Biochemist: A loop phenylalanine stands out at this site on the target, a transcription regulator TrmB N-terminal domain-containing protein.

The target sequence is: MLEKYLQEIGLNDKEAAIYLALLQVDNSSVIDISKKTKINRSTIYFVLEGLGKKGLVSEVQVDKKVHYAAEPPERLETFVERQRVILEEQAKRLKDIIPEIKSIQRESGERPVVKYFEGRNGAISAYSEFYEINKTSNSKKGYFIYNRDLLQKVFTENERAKFVKIRTGKNVDPVSVYTNEDGNFNFGTPGMRARIDNEKYPILADITIIEDRIIASTLGGRVSSILIKSKDIAITIASLVQYINDVNKIKKGGE

The starting nanobody is: EVKLVESGGGLVQPGGSLRLSCAASGGNADINGDGWYRQTPGKQRDLVADIISGDFINYGDSVKGRFTISRDNTKNTVYLQMNSLKPEDTAVYYCARREYWFNPGYYYSKEYWGQGTQVTVSS

The two are predicted to dock like this:
């Protein structure tokens, strides 16, 4: 419907109706526009002003009275092109303004941000976002809590390959607490890793912490993921992971 | 330790075919990323094809539609079927394996390379 198209490109419903009505005649008075469109006269004056600013209507003198005429439909192309140019300039300026907007967040203190992601594809999206955020991290350490066997059971080979392909960013030195059915696992890479017994101390989620960001995924039933920005929560959980590794090191050395 | 043994290189005429094989042994990774790379003297190794799983296969632009990478998990072997060979495909071809240990947040991997096999395409 023509009225709907005109509204999609930036006219309101009354502007669309009045412009189309004016296209059907050479020119018209406000009274005749009001009769044809059933819009009251005071509203029509306001709408004609808006259409005039858009370059779609002009005033003409007929017998010392003011009439209005629609500009040719080709003027809609000019109107749309102007809107495109304005949007492009606004988008360019927005890139320059985003750092200033982010500065406001830092001055007021950072409030916790929590994002929820549903399902297996949600987990891939959550970790992809997490990796993008941490590309610019200055952190040297990452803290990890996970169940090796459950991760392999829950995710298919293709899903695990998706995680491998989306991994981007800086390497961190891992500090981990994990479960593994077959005992201690030789990762062949540097890091601190403490195995715990899943039968005594179940791990049913996957948790990763870098700086003030936490990602946690539930694995014991439905897969869901939560991305948290919180310095206090991150420090608290990371401290527990470190503590478990410190105790584990003492036990191995103290035997 | 992963050990990679390449085979199937040689001399072939333009338009001909070769099949490269890379047999892997050892390792304990949760996920293996396998690939073929090629190098001409004085240049860097270029990706020819890689495969992580059946749905994640990549090809270099110059070999798309002519080369096919595949993996036989039972034999722990990666293949590169090379068809419609051109003189510019002449290079040393290397098999590579990257080992990954799966948890979603962990980034580390280990990379292993074969010794290379020469492929020469000339009339």
């Amino acid at each position: 419907m023509l009225e709907k198209y005109l509204q999609e490109i930036g006219l309101n419903d009354k502007e669309a109706a009045i412009y189309l009505a004016l296209l059907q005649v050479d020119n018209s008075s406000v009274i005749d526009i009001s009769k044809k469109t059933k819009i009251n006269r005071s509203t029509i004056y306001f709408v004609l002003e808006g259409l005039g600013k858009k370059g779609l209507v002009s005033e003409v003198q007929v017998d010392k009275k003011v009439h209005y005429a629609a500009e040719p439909p080709e003027r809609l192309e000019t109107f749309v092109e102007r809107q495109r140019v304005i949007l492009e300039e606004q988008a360019k300026r927005l890139k320059d303004i985003i750092p200033e907007i982010k500065s406001i967040q830092r001055e007021s203190g950072e409030r916790p941000v929590v994002k929820y992601f549903e399902g297996r594809n949600g987990a891939i999206s959550a970790y992809s976002e997490f990796y993008e955020i941490n590309k610019t991290s200055n952190s040297k350490k990452g803290y990890f809590i996970y169940n090796r066997d459950l991760l392999q059971k829950v995710f298919t080979e293709n899903e695990r390959a998706k995680f491998v392909k989306i991994r981007t960013g800086k390497n961190v030195d891992p500090v981990s607490v994990y479960t593994n059915e077959d005992g201690n696992f030789n990762f062949g890479t540097p890091g601190m890793r403490a195995r715990i017994d899943n039968e005594k101390y179940p791990i049913l989620a996957d948790i990763t912490i870098i700086e003030d960001r936490i990602i946690a995924s539930t694995l014991g039933g439905r897969v869901s993921s939560i991305l948290i920005k919180s310095k206090d929560i991150a420090i608290t959980i990371a401290s527990l992971v470190q503590y478990i590794n410190d105790v584990n090191k003492i036990k191995k050395g103290g035997e | 330790e992963v050990k990679l043994v390449e085979s199937g290189g040689g001399l072939v005429q333009p338009g001909g075919s070769l099949r490269l094989s890379c047999a892997a042994s050892g390792g304990n990774a949760d996920i293996n990323g396998d690939g073929w790379y090629r190098q001409t003297p004085g240049k860097q190794r270029d990706l020819v094809a890689d495969i992580i799983s059946g749905d994640f296969i990549n090809y270099g632009d110059s070999v798309k539609g002519r080369f096919t990478i595949s993996r036989d998990n039972t034999k722990n072997t990666v293949y590169l079927q090379m068809n419609s060979l051109k003189p510019e495909d002449t290079a040393v071809y290397y098999c590579a394996r990257r080992e990954y240990w799966f948890n979603p947040g962990y980034y580390y991997s280990k990379e292993y390379w074969g010794q290379g096999t020469q492929v020469t395409v000339s009339s």

Structural biologist: All the structures and binding outcomes we discuss come from computation, and none is measured. Residues we number up to 123 are the binder's; higher numbers are the target's.

Biochemist: The first step is G54P, at a CDR2 glycine with no lasting target contact. What happens?

Structural biologist: Predicted affinity rises, and this becomes the parent sequence. Proline only grazes E157 and N158, while Y107 loses N171, so the benefit may come from stiffening the loop.

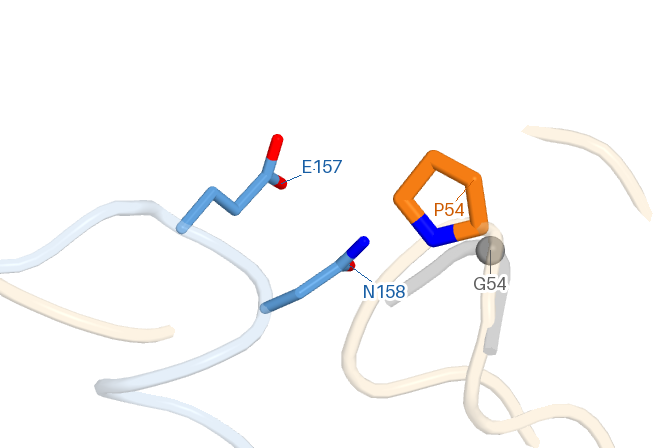
G54P beside target E157 and N158, with the old residue gray, the new one orange and the target's residues blue. Each close-up shows one of several predicted models, with close polar atoms joined by dashes; the description keeps to bonds found in a majority of the models.

Biochemist: In CDR3, W101 rests against the target's loop residues F185, F187 and T189. What about W101F?

Structural biologist: It is expected to be a much weaker binder. Phenylalanine keeps only F185, and P104 loses its backbone hydrogen bond to Y131. A single ring probably cannot span this patch.

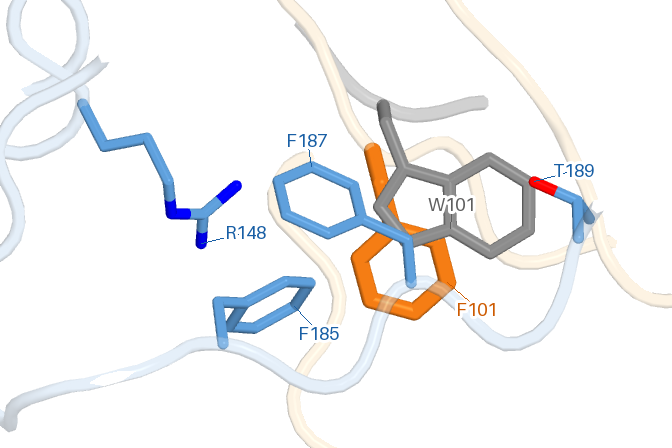
W101F with target R148, F185, F187 and T189.

Biochemist: And Y108R? That CDR3 tyrosine lies against N171, T189 and P190.

Structural biologist: Predicted affinity falls sharply. Arginine just brushes N171 and T189, and despite gains elsewhere, W101 and P104 lose contacts. A long, positively charged side chain may fit poorly here.

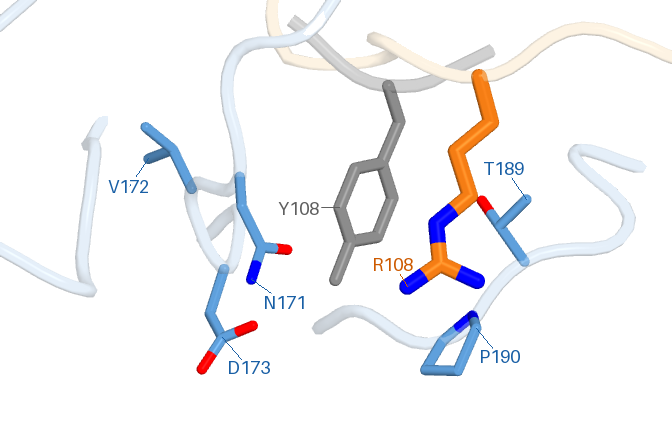
Y108R with target N171, T189 and P190.

Biochemist: In CDR1, N28 touches F185 and hydrogen-bonds to the backbone of N186. How does N28I fare?

Structural biologist: It underperforms badly in silico. Isoleucine makes no stable contact, and CDR3 loses backbone hydrogen bonds to R167. The likely problem is a side chain unable to hydrogen-bond.

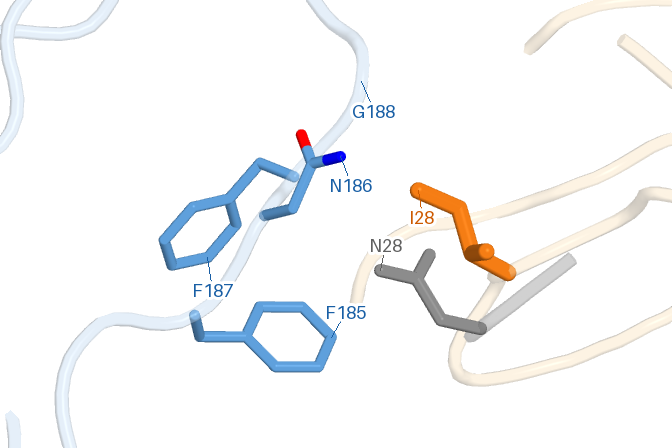
N28I near target F185, N186, F187 and G188.

Biochemist: What if N28E puts glutamate by the same F185 and N186?

Structural biologist: That is predicted to weaken binding greatly. Glutamate only skims both. It is longer and lacks the amide's hydrogen-bond donor, which suggests that polarity alone is insufficient.

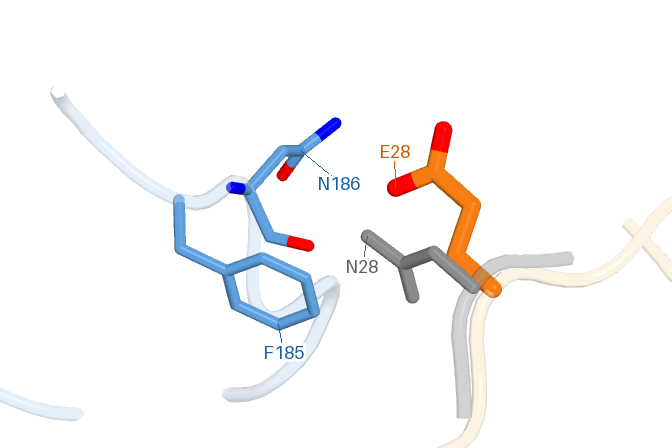
N28E beside target F185 and N186.

Biochemist: Take I31T/P54D/Y106N. CDR1's I31 contacts R160 and V164, and P54 grazes E157 and N158. CDR3's Y106 touches P174 and hydrogen-bonds to R167, T189 and R193.

Structural biologist: Predicted affinity falls steeply. The variant cannot be placed reliably on the target, so its contacts are unknown. Lost packing at 31 and 106 could matter, but no single swap can be blamed.

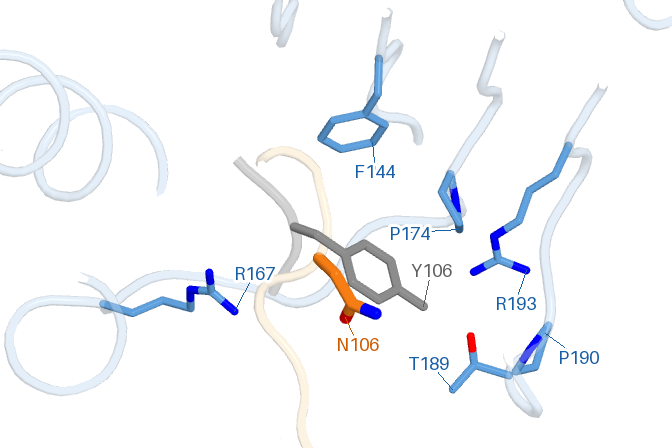
Y106N, with the variant overlaid on the earlier pose, near target R167, P174, T189 and R193.

Biochemist: D30 in CDR1 forms a salt bridge with R148 and a hydrogen bond with Q152. What does D30S do?

Structural biologist: The variant is expected to be a far weaker binder, again with no trustworthy placement. Neutral serine cannot form a salt bridge, so that charge pair plausibly anchors CDR1.

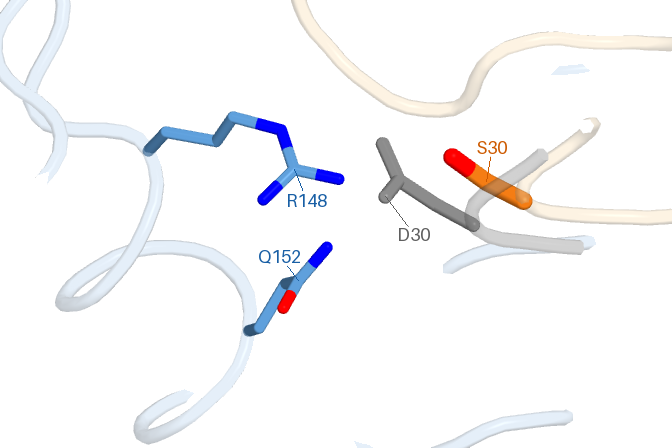
D30S with target R148 and Q152.

Biochemist: CDR3's F102 sits among L151, F155, R160 and F163. How about F102I?

Structural biologist: It underperforms in silico. Isoleucine touches L151, Q152 and R160 but neither aromatic ring. P104 also loses F163, and Y106 loses hydrogen bonds, so the branched side chain may unsettle the surrounding loop.

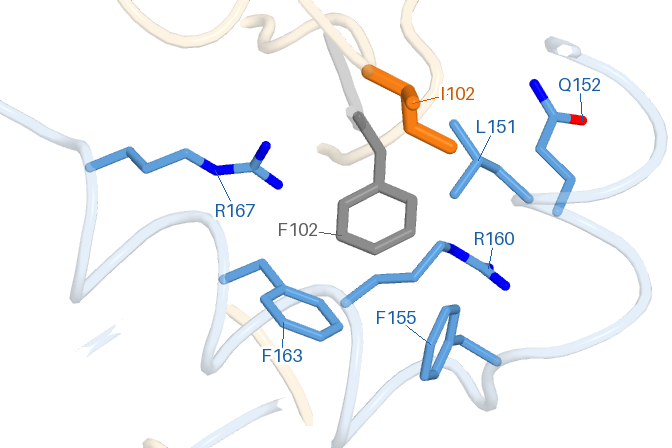
F102I among target L151, Q152, F155, R160 and F163.

Biochemist: Back at the tryptophan on F185, F187 and T189, what does W101Y give?

Structural biologist: A large fall in predicted affinity. Like phenylalanine, tyrosine retains only F185, and the bond from P104 to Y131 disappears. A hydroxyl apparently cannot replace the broad indole surface.

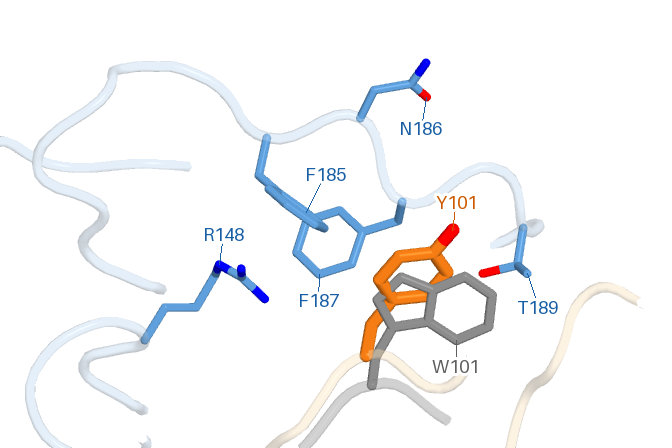
W101Y with target F185, F187 and T189.

Biochemist: Consider W101S/Y107D/K110N, all in CDR3. Besides that tryptophan, it replaces Y107, which contacts Y131, R167 and T168, and K110, which touches T189 and hydrogen-bonds to the G188 backbone.

Structural biologist: Together they are predicted to weaken binding. S101 touches F187, D107 forms a salt bridge with R167, and N110 keeps the G188 bond. Reduced packing is a likely cost. The drop is milder than for either lone swap at 101, but the combination hides why.

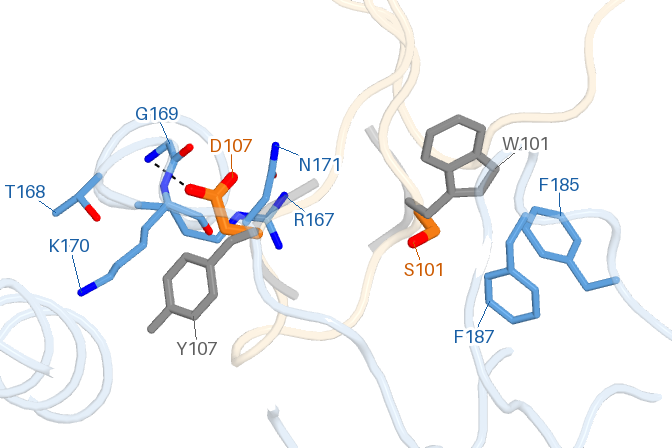
Y107D and W101S with target R167, T168, F185 and F187.

Biochemist: What about P104L? This CDR3 proline nestles against Y127, L151, F163 and D206, with its backbone bonded to Y131.

Structural biologist: Predicted affinity falls. Leucine keeps that packing, adds F155, and trades the Y131 bond for backbone bonds to R167 and D206. Contacts at Y106 and Y108 shift, so losing proline's rigidity may outweigh the additions.

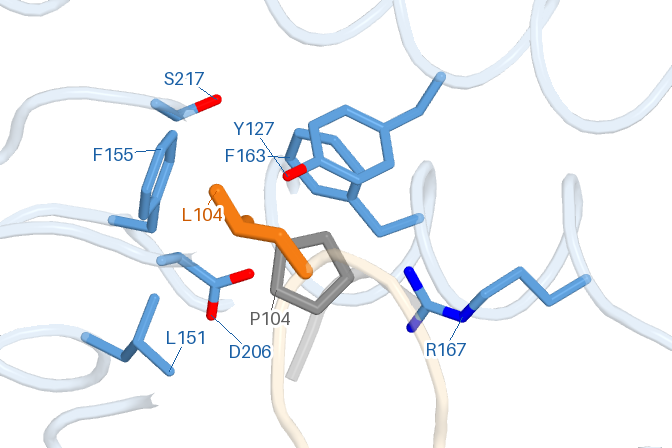
P104L among target Y127, L151, F155, F163, R167 and D206.

Biochemist: And F102G, removing the ring that meets L151, F155, R160 and F163?

Structural biologist: It outperforms in silico and joins G54P in the parent sequence. Glycine has only glancing contact with Y146 and L151. Elsewhere, N28 trades its N186 bond for a backbone bond to R148, D30 settles against R148, and framework N73 bonds to E157. Perhaps removing the side chain lets the binder reseat in a way that isoleucine does not.

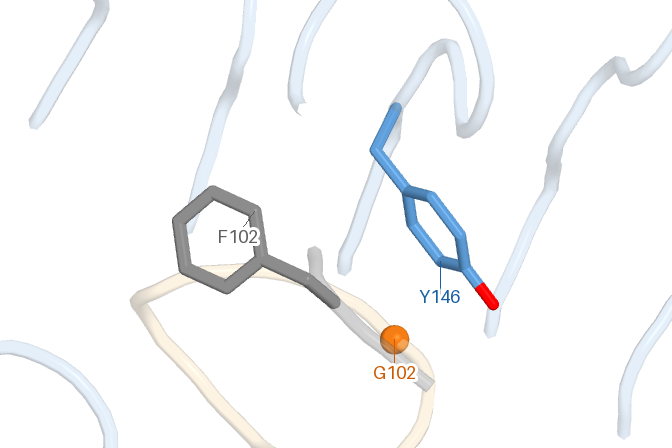
F102G near target Y146, with the old binder overlaid on the new pose.

Biochemist: A29 in CDR1 lightly brushes R148. Does A29S change anything?

Structural biologist: Predicted affinity is essentially level, so the parent sequence keeps alanine. Serine makes a backbone hydrogen bond to R148, while D30 and I31 both gain and lose contacts. These changes may cancel.

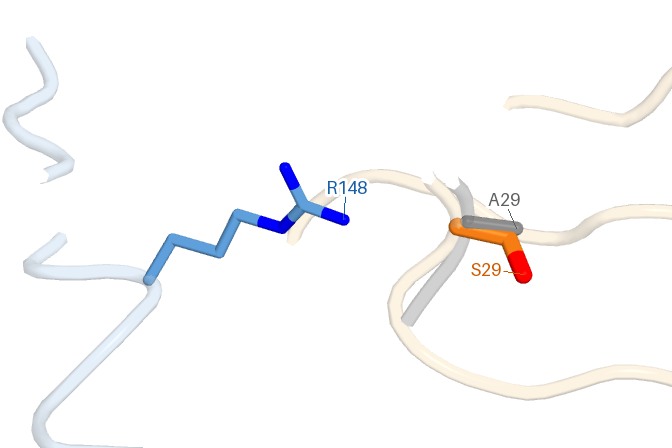
A29S beside target R148.

Biochemist: How does I52L/P54E/Y100M fare? CDR2's I52 touches A161, P54 skims E157 and N158, and CDR3's Y100 rests on V164.

Structural biologist: This step is predicted to strengthen binding, and all three swaps enter the parent sequence. L52 spans A161, V164 and K165, E54 grazes N158, and M100 keeps V164. Fuller packing along that target helix may help, though no swap is isolated.

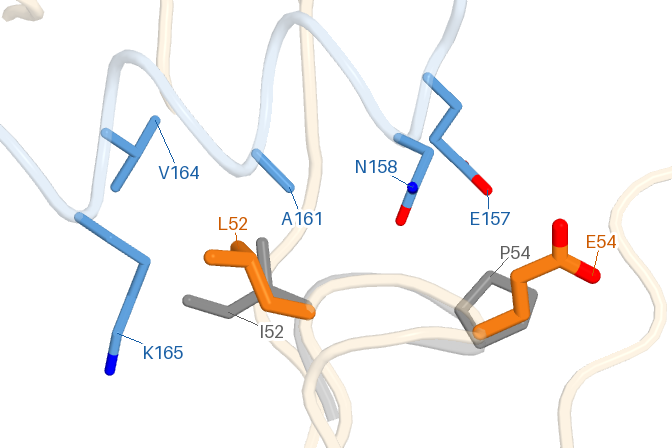
I52L and P54E with target E157, N158, A161, V164 and K165.

Biochemist: Y108 now lies against P174, G191 and R193, hydrogen-bonding to S176 and the M192 backbone. What about Y108T?

Structural biologist: It performs about equally in silico, so tyrosine stays. Threonine touches T189 and hydrogen-bonds to T189 and R193, which may compensate for the missing ring.

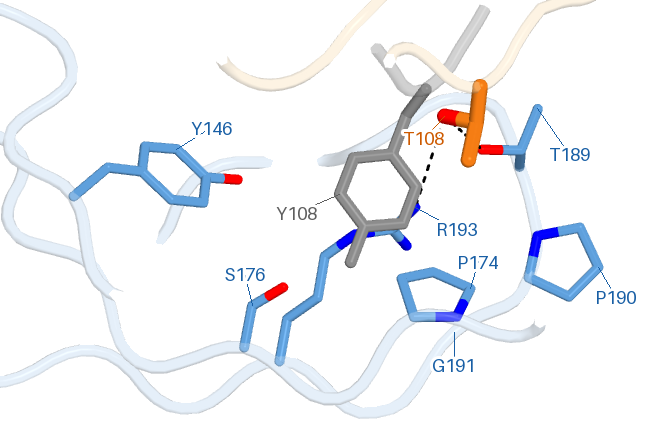
Y108T with target P174, S176, T189, G191 and R193.

Biochemist: Which design ranks highest overall?

Structural biologist: The one carrying I52L/G54E/Y100M/F102G relative to the start. It is expected to be a much stronger binder than the starting nanobody, and its interface is predicted with confidence.

Its sequence is: EVKLVESGGGLVQPGGSLRLSCAASGGNADINGDGWYRQTPGKQRDLVADILSEDFINYGDSVKGRFTISRDNTKNTVYLQMNSLKPEDTAVYYCARREMWGNPGYYYSKEYWGQGTQVTVSS

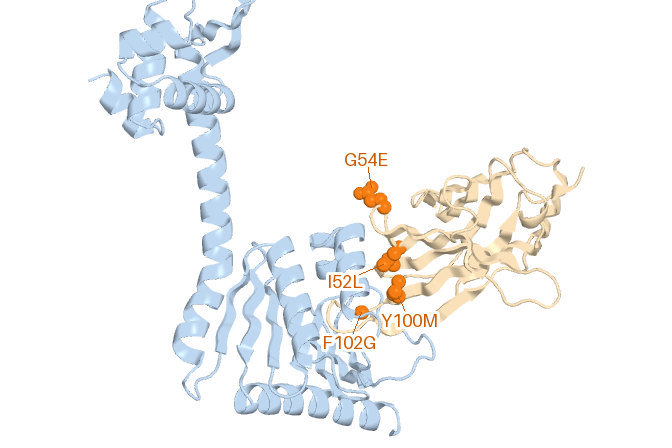
The whole final complex, with the target pale blue, the binder pale orange and side chains that differ from the start as orange spheres.

Biochemist: So what does this target want from a binder?

Structural biologist: The predictions favor aspartate at binder position 30 facing R148 and Q152, asparagine at 28 beside F185, tryptophan at 101 across F185 and F187, and proline at 104 against Y127, L151 and F163. They prefer glycine at 102 and accept tyrosine or threonine at 108. The top design also lays hydrophobic I31, L52, F56 and M100 along the target helix from R160 to K165, and Y106 against F144 and P174, though their separate contributions are unresolved.

They disfavor single rings at 101, isoleucine or glutamate at 28, serine at 30, isoleucine at 102, leucine at 104 and arginine at 108. Extra contacts alone do not ensure higher predicted affinity; a side chain apparently also has to let its neighbours sit well.